How does a binder grip a surface on which flexible, greasy methionines lie among polar side chains and exposed backbone? That is the problem posed by this site on the putative host cell surface-exposed lipoprotein Ltp-like HTH region domain-containing protein from Gordonia mangrovi. The binder is a nanobody, numbered sequentially along its chain. All structures and outcomes here are computed, and none rests on a measured affinity.

Target: MMGMSKQGLIRQLSSDAGDGFSVKDATVAVNHIEQQGDVDWNAEAVEAGQAYLDMMGMSRSGLIQQLTSDAGDQFTLEQATYAADQLGV

Starting nanobody: EVQLVESGGGLVQAGDSLRLSCTASGRLDSRDLVAWFRQAPGKEREFVSVILWLVGNTDYADSVRGRFSISADSAKNTVYLQMNSLKPEDTAVYYCAVADARTGARASDPSTADHWGQGTQVTVSS

The two are predicted to dock like this:
């Protein structure tokens, strides 16, 4: 299972195909689990990055673009860079 | 549910170019793969090319690298395969397929595809 960014989780929770929360309510819920220390977004980025590398070859810049895409995974640049470093690309 | 329709196949001469289209009838996620496979008579379906939807990371089979180019037009919900310098060996039925990149499956593995198009025939004469 691929990891999910903060913004990706908010989008998942508030999407028509997801749980159907309002964006405001989804944001509150995700902020709460973040403040509780229940999620490690860097670890999520590594998990997502590993899934992409298992699927196809990618350059460092290709992986970072994939992980930070506004329309897609929406990790921060810092999180995507961390993942690229940890995964050796 | 996503449905895929290929078009653009035909009969061409060796050295010609041809552009295939794969249009999806449903919403694609940026983490979806859109891949082209092909199947020549008496052969197994083989990987040709793949693109990650929207972000656009691509890969190619060695046999087509440098000659074929995959691209996407998100406004038209369509993926293209530009085939240049065609050879008789490229003769096949070409299929597009969609799979979720997040499953950890390899793009070249047809068993991981969620949806397939009906195929479009490409015939390259010498």
């Amino acid at each position: 299972m691929m990891g999910m960014s903060k913004q990706g989780l908010i989008r998942q929770l508030s999407s028509d195909a997801g749980d159907g929360f309002s964006v405001k309510d989804a944001t509150v819920a995700v902020n709460h689990i973040e403040q509780q220390g229940d999620v490690d977004w860097n670890a999520e980025a590594v998990e997502a990055g590993q899934a992409y590398l298992d699927m196809m070859g990618m350059s460092r810049s290709g992986l970072i673009q994939q992980l930070t895409s506004d329309a897609g995974d929406q990790f921060t640049l810092e999180q995507a860079t961390y993942a690229a470093d940890q995964l050796g690309v | 549910e996503v449905q895929l329709v290929e078009s653009g196949g035909g009969l061409v001469q060796a050295g010609d170019s041809l552009r295939l289209s794969c249009t999806a009838s449903g919403r694609l996620d940026s983490r979806d793969l859109v891949a082209w496979f092909r199947q020549a008579p008496g052969k197994e379906r083989e990987f040709v090319s793949v693109i990650l939807w929207l972000v656009g990371n691509t890969d190619y089979a060695d046999s087509v690298r440098g000659r074929f180019s995959i691209s996407a037009d998100s406004a038209k919900n369509t993926v293209y395969l530009q085939m240049n310098s065609l050879k008789p060996e490229d003769t096949a039925v070409y299929y597009c397929a969609v799979a979720d990149a997040r499953t950890g499956a390899r793009a070249s593995d047809p068993s991981t595809a969620d949806h397939w198009g009906q195929g479009t025939q490409v015939t390259v004469s010498s």

At the outset, the binder's CDR1 lies against target M55, Q66 and D73. Its CDR2 meets target M56, M58, G62, Q65 and Q66, and its CDR3 meets target Y52 and M55. Edits always refer to binder residues. Each mutant is compared with the parent sequence, the strongest predicted design up to that point.

The first mutant is L54→G/A105→G/T112→S, and predicted binding is improved. In CDR2, position 54 trades a glancing contact with target A71 for one with Q66. In CDR3, position 105 still only brushes the target near M55, and 112 makes no steady contact. Binder R102 gains packing on target A48, while binder L52 loses target M56. The glycines may let the loops settle differently, but no edit is isolated. All three enter the parent sequence.

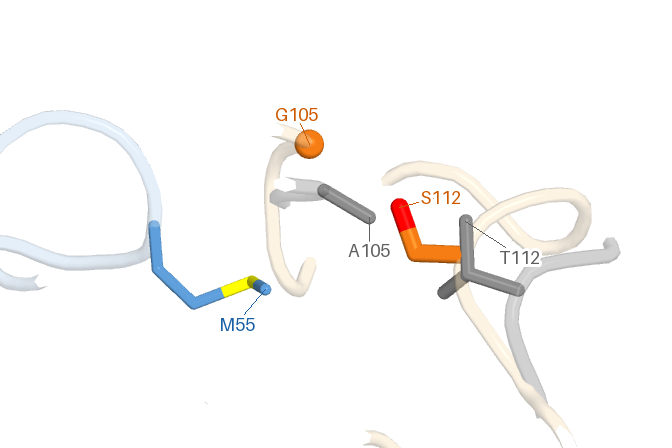
A105→G and T112→S with target M55; old side chains are gray, new ones orange and target residues blue. Dashes in these pictures mark polar contacts in a single prediction; the text counts only contacts that most of the models share.

With S30→L/L33→V in CDR1, predicted binding is essentially unchanged. Position 30 swaps a backbone hydrogen bond to target Q66 for packing on A71, and valine keeps the contact with target M55. Binder V50 and G105 gain contacts with target M56 and M55, respectively, but binder R102 loses target M2, G3 and A48. Gains and losses may cancel, and the parent sequence stands.

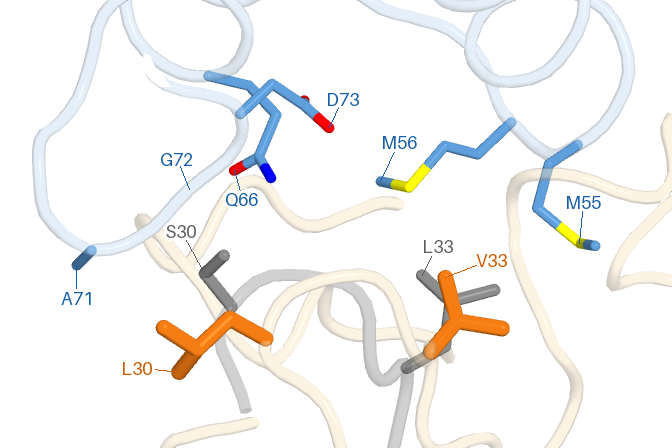
S30→L and L33→V with target M55, M56, Q66, A71 and D73.

R106→L in CDR3 greatly reduces predicted binding. The arginine only grazes target D54 and M55, yet the leucine mutant cannot be placed reliably on the target. A positive charge near D54, or support for the loop's shape, could matter, though such light contacts do not establish the cause.

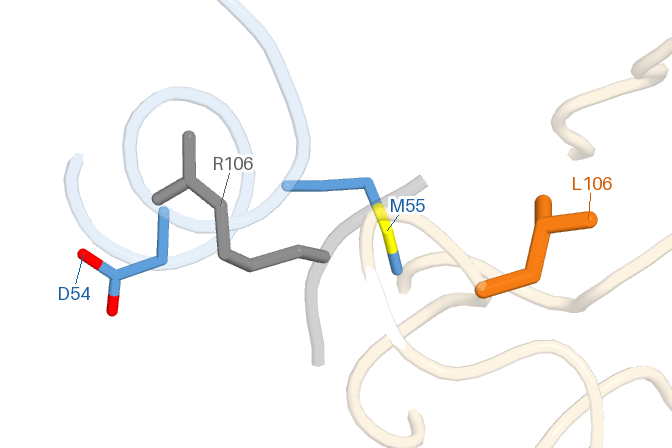
R106→L laid onto the parent's pose, with target D54 and M55.

Predicted binding is also sharply reduced by L52→H/G105→N/R106→V, and no dependable pose emerges. Binder L52, in CDR2, had rested against target Y52 and Q66, where histidine would be more polar. The other two positions had only skimmed target D54 and M55. Losing R106 again could be enough, but the edits cannot be separated.

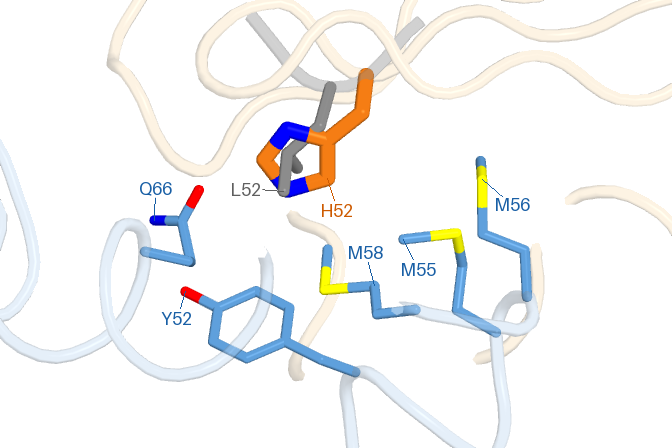
L52→H with target Y52, M55, M56, M58 and Q66.

For G105→Y/A107→G in CDR3, predicted binding is reduced. Binder A107 had packed on target M55 and formed a backbone-to-backbone hydrogen bond with it. Glycine removes the methyl group and may loosen that backbone, while tyrosine adds bulk nearby. The mutant's pose is too uncertain to test either idea.

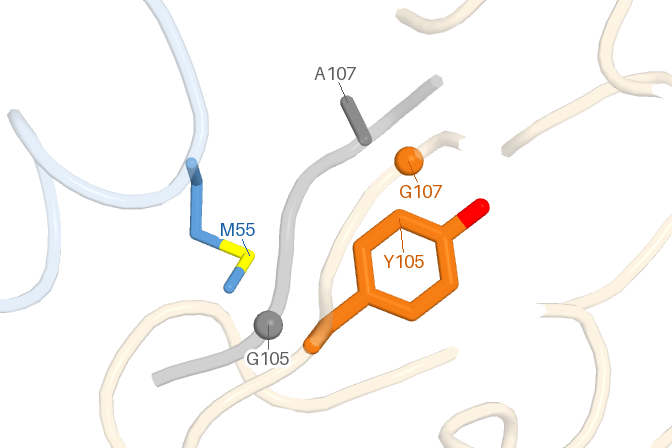
A107→G and G105→Y with target M55.

N57→V in CDR2 leaves predicted binding about the same. Asparagine packs on target M58 and G62 and hydrogen-bonds to the G62 backbone. Valine gives up that bond, keeps the packing and adds target M56, so extra nonpolar contact seems to compensate. The parent sequence keeps N57.

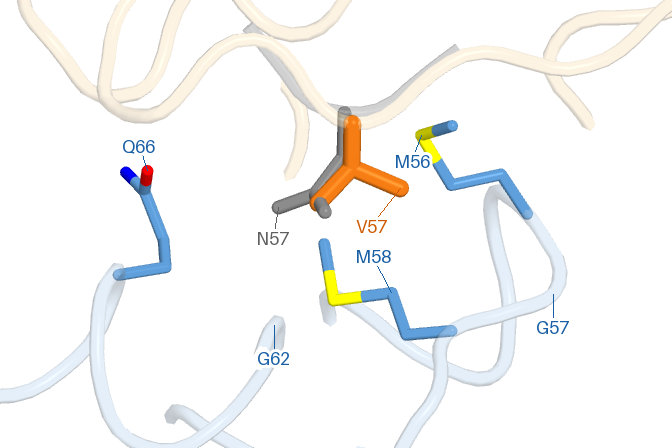
N57→V with target M56, G57, M58, G62 and Q66.

After D59→Y in CDR2, predicted binding is greatly reduced, with no trustworthy placement of the binder. The aspartate had sat at the fringe of target M56 and G57. A large ring may not fit beside that loop, or the carboxylate may matter more than its faint contacts suggest.

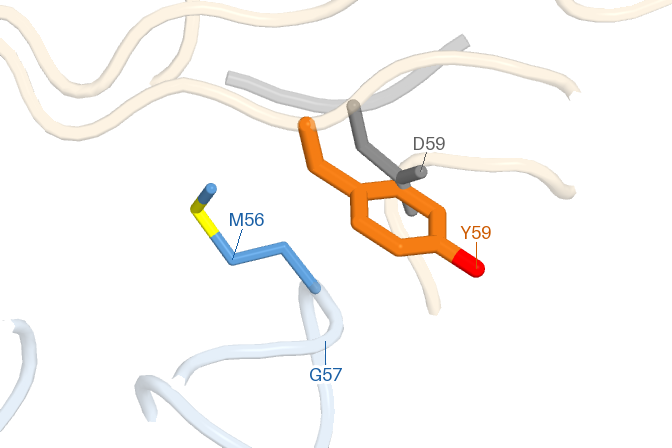
D59→Y with target M56 and G57.

The CDR2 pair V50→E/L52→R brings a large reduction in predicted binding. In the parent sequence, V50 lightly touches target M56 and L52 lies on target Y52 and Q66. Burying charges beside methionine and an aromatic ring is probably costly, although the mutant gives no reliable structure to inspect.

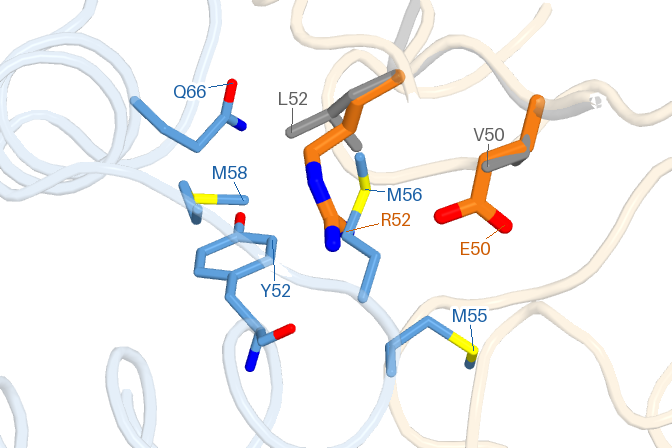
L52→R and V50→E laid onto the parent's pose, with target Y52, M55, M56, M58 and Q66.

N57→R/T58→N, also in CDR2, reduces predicted binding severely and leaves the pose unresolved. Binder N57 had fitted against target M58 and G62, while binder T58 scarcely reached target M56. Arginine may be too long for a spot that accepts asparagine or valine, but the second edit could contribute.

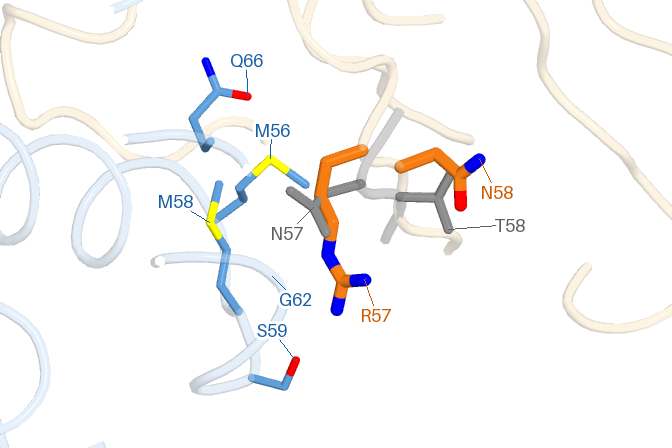
N57→R and T58→N with target M56, M58, S59, G62 and Q66.

With A99→F in CDR3, predicted binding is improved. Alanine made no lasting contact, whereas phenylalanine reaches target M55, and aromatic rings pack well against methionine's polarizable sulfur. Binder S30 also gains target G72 and binder V50 gains target M56, although binder R102 loses target M2, G3 and A48. Filling space beside M55 is the likely benefit. F99 joins the parent sequence.

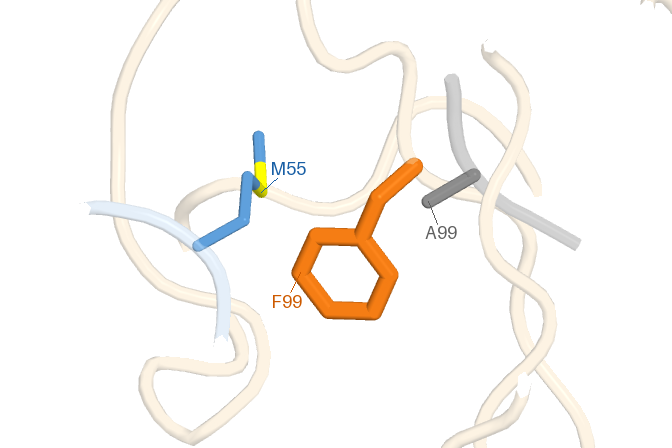
A99→F with target M55.

Predicted binding is reduced by L33→A in CDR1. Leucine now spans target M55 and M56, while alanine reaches only M55. Binder A101 picks up M55 too, but this apparently does not make up for the shorter side chain.

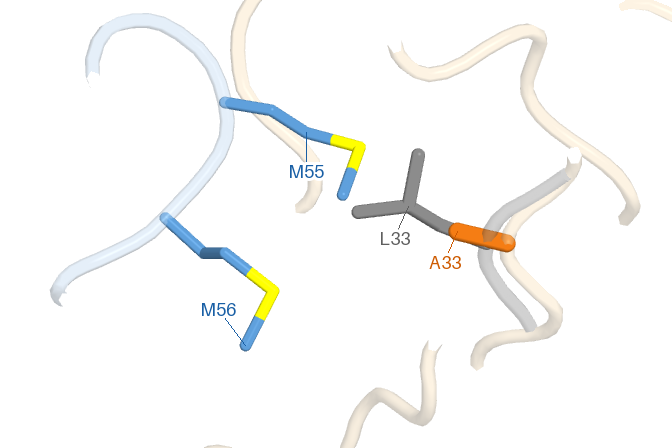
L33→A with target M55 and M56.

For N57→S/F99→W, predicted binding is strongly reduced, and the complex cannot be modelled with confidence. Serine offers less surface where asparagine met target M58 and G62. Tryptophan may overfill the space phenylalanine occupied beside target M55. Either edit could be responsible.

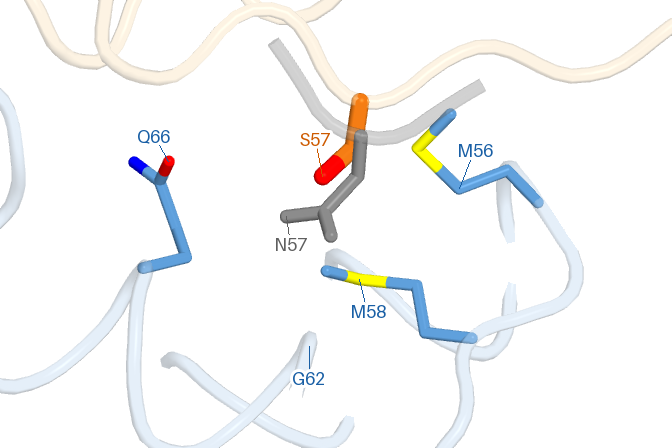
N57→S with target M56, M58, G62 and Q66.

R31→Y/L33→I/D59→E gives reduced predicted binding. Tyrosine packs on target Y52 as arginine did, and isoleucine still covers target M55 and M56. Glutamate preserves a hydrogen bond that aspartate makes, in this comparison, to the backbone of target G57. These contacts do not explain the loss, though removing a positive charge near target D73 is one possibility.

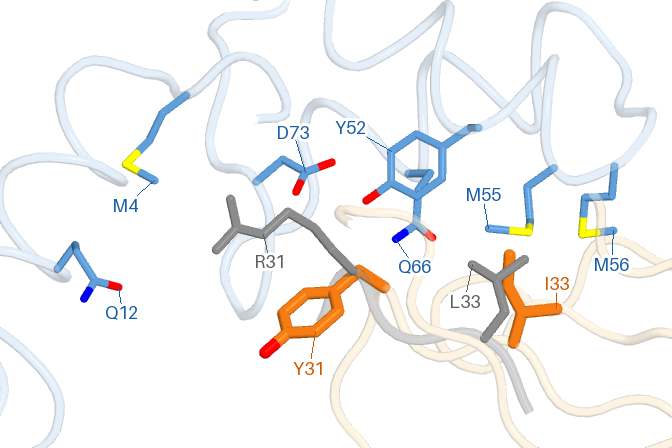
R31→Y and L33→I with target M4, Y52, M55, M56, Q66 and D73.

When L52→F is made alone, predicted binding is reduced. The ring keeps leucine's contacts with target Y52 and Q66 and adds target M56 and M58. However, binder V55 loses its backbone hydrogen bond to Q66, and binder N57 loses its packing on M58. The larger residue seems to gain contacts by displacing its CDR2 neighbours.

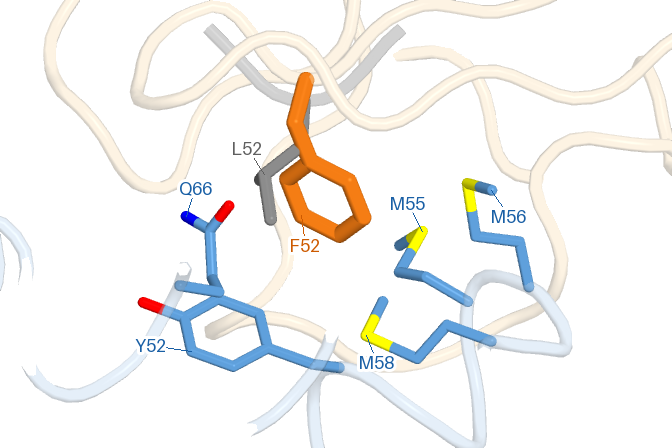
L52→F with target Y52, M55, M56, M58 and Q66.

D32→H/T103→H, in CDR1 and CDR3, improves predicted binding. Neither position contacts the target steadily, before or after. Instead, binder S30 gains hydrogen bonds to target Y52 and D73, and binder R31 gains one to Y52, while binder A101 comes off that ring. The effect looks indirect, perhaps through loop shape or the removal of a negative charge, and neither edit can be credited alone. Both pass into the parent sequence.

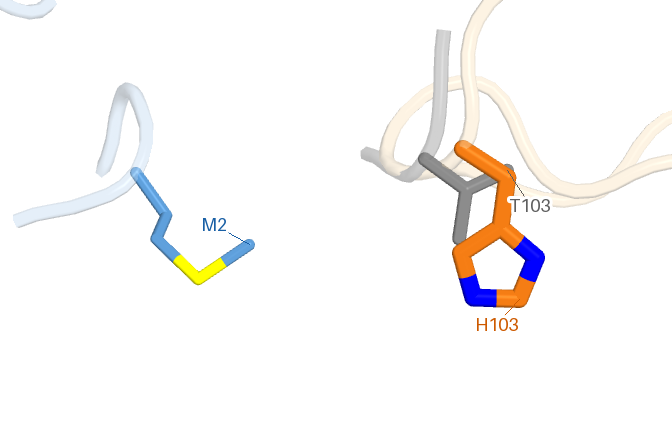
T103→H with target M2.

With S30→F/G54→F, predicted binding is reduced. F30 packs on target G72 and D73 and keeps the backbone bond to Q66, but loses serine's hydrogen bonds to target Y52 and D73. F54 turns a light touch on target A71 into packing, and binder A101 regains Y52. Binder R31, however, loses its hold on target M2 and Y52. The added nonpolar surface appears a poor trade for this polar network.

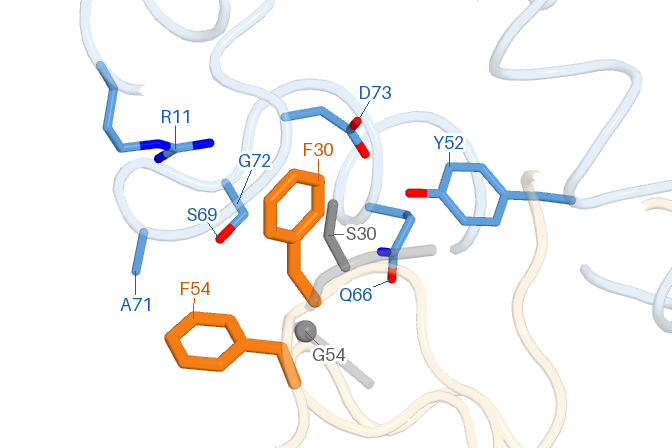
S30→F and G54→F with target Y52, Q66, A71, G72 and D73.

Predicted binding is reduced with V55→A in CDR2. Alanine retains the packing on target Q65 and Q66 and the backbone bond to Q66. Elsewhere, binder W53 loses its backbone bond to Q66, and binder S30 and R31 lose theirs to target Y52. New contacts form with target G72, M56 and Y52, evidently without compensating. Valine's branched side chain may help hold the loops in register.

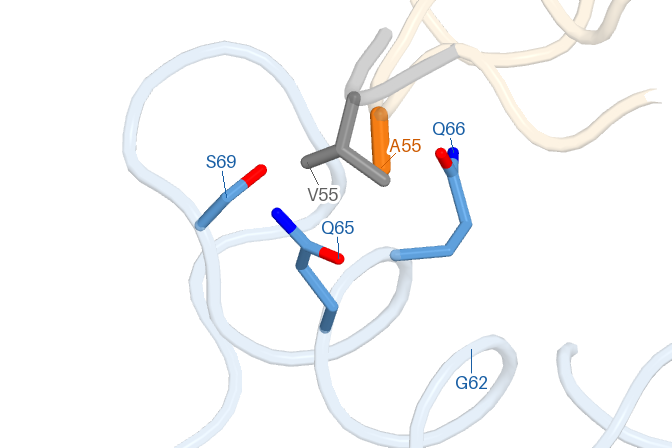
V55→A with target G62, Q65, Q66 and S69.

L52→R/D59→Y/G104→N greatly reduces predicted binding, and no credible pose is found. Binder L52 had packed on target Y52 and Q66, D59 had bordered target M56 and G57, and G104 had brushed target M55. D59→Y alone already caused a large loss, so little can be learned about the other two edits.

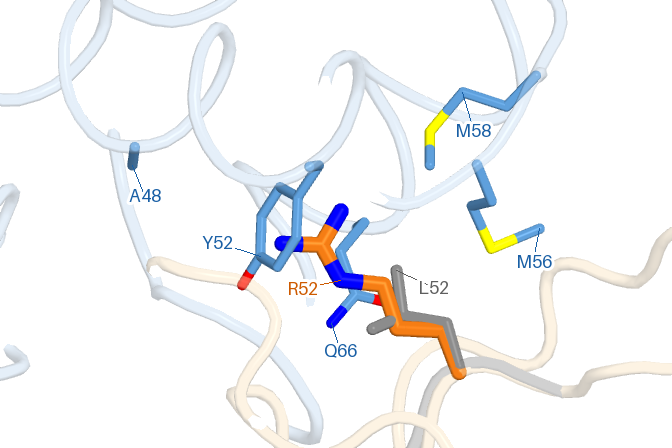
L52→R laid onto the parent's pose, with target A48, Y52, M56, M58 and Q66.

The best design overall carries D32→H/L54→G/A99→F/T103→H/A105→G/T112→S. Its predicted binding is greatly improved over the start, and its interface is modelled with confidence.

Final nanobody: EVQLVESGGGLVQAGDSLRLSCTASGRLDSRHLVAWFRQAPGKEREFVSVILWGVGNTDYADSVRGRFSISADSAKNTVYLQMNSLKPEDTAVYYCAVFDARHGGRASDPSSADHWGQGTQVTVSS

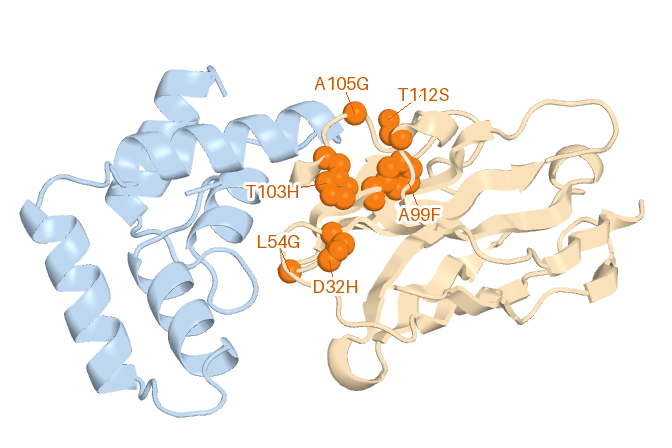
The final complex, with the target pale blue, the binder pale orange and side chains that differ from the start as orange spheres.

The predictions favor well-fitted nonpolar cover for target M55 and M56. The binder supplies it with leucine at 33, valine at 50, phenylalanine at 99 and alanine at 107, whose backbone also bonds to M55. Along target Y52, Q65 and Q66, they favor medium-sized aliphatic residues, binder L52 and V55, with the backbones of binder S30, W53 and V55 bonding to Q66. Binder position 57 accepts a compact asparagine or valine against target M58 and G62. The polar edge is served by binder S30, which bonds to target Y52 and D73, and R31, which bonds to Y52 and the M2 and G3 backbone and forms a salt bridge with D73.

The predictions argue against shrinking binder L33 or V55 to alanine, enlarging L52, putting tyrosine at 59 or replacing R106 with an aliphatic residue. Less certainly, because the edits came in groups, they disfavor charges at 50 and 52 and aromatic rings at 30 and 31. Added packing is most promising where it fills empty space and leaves the neighbouring hydrogen bonds to Y52 and Q66 of the target intact.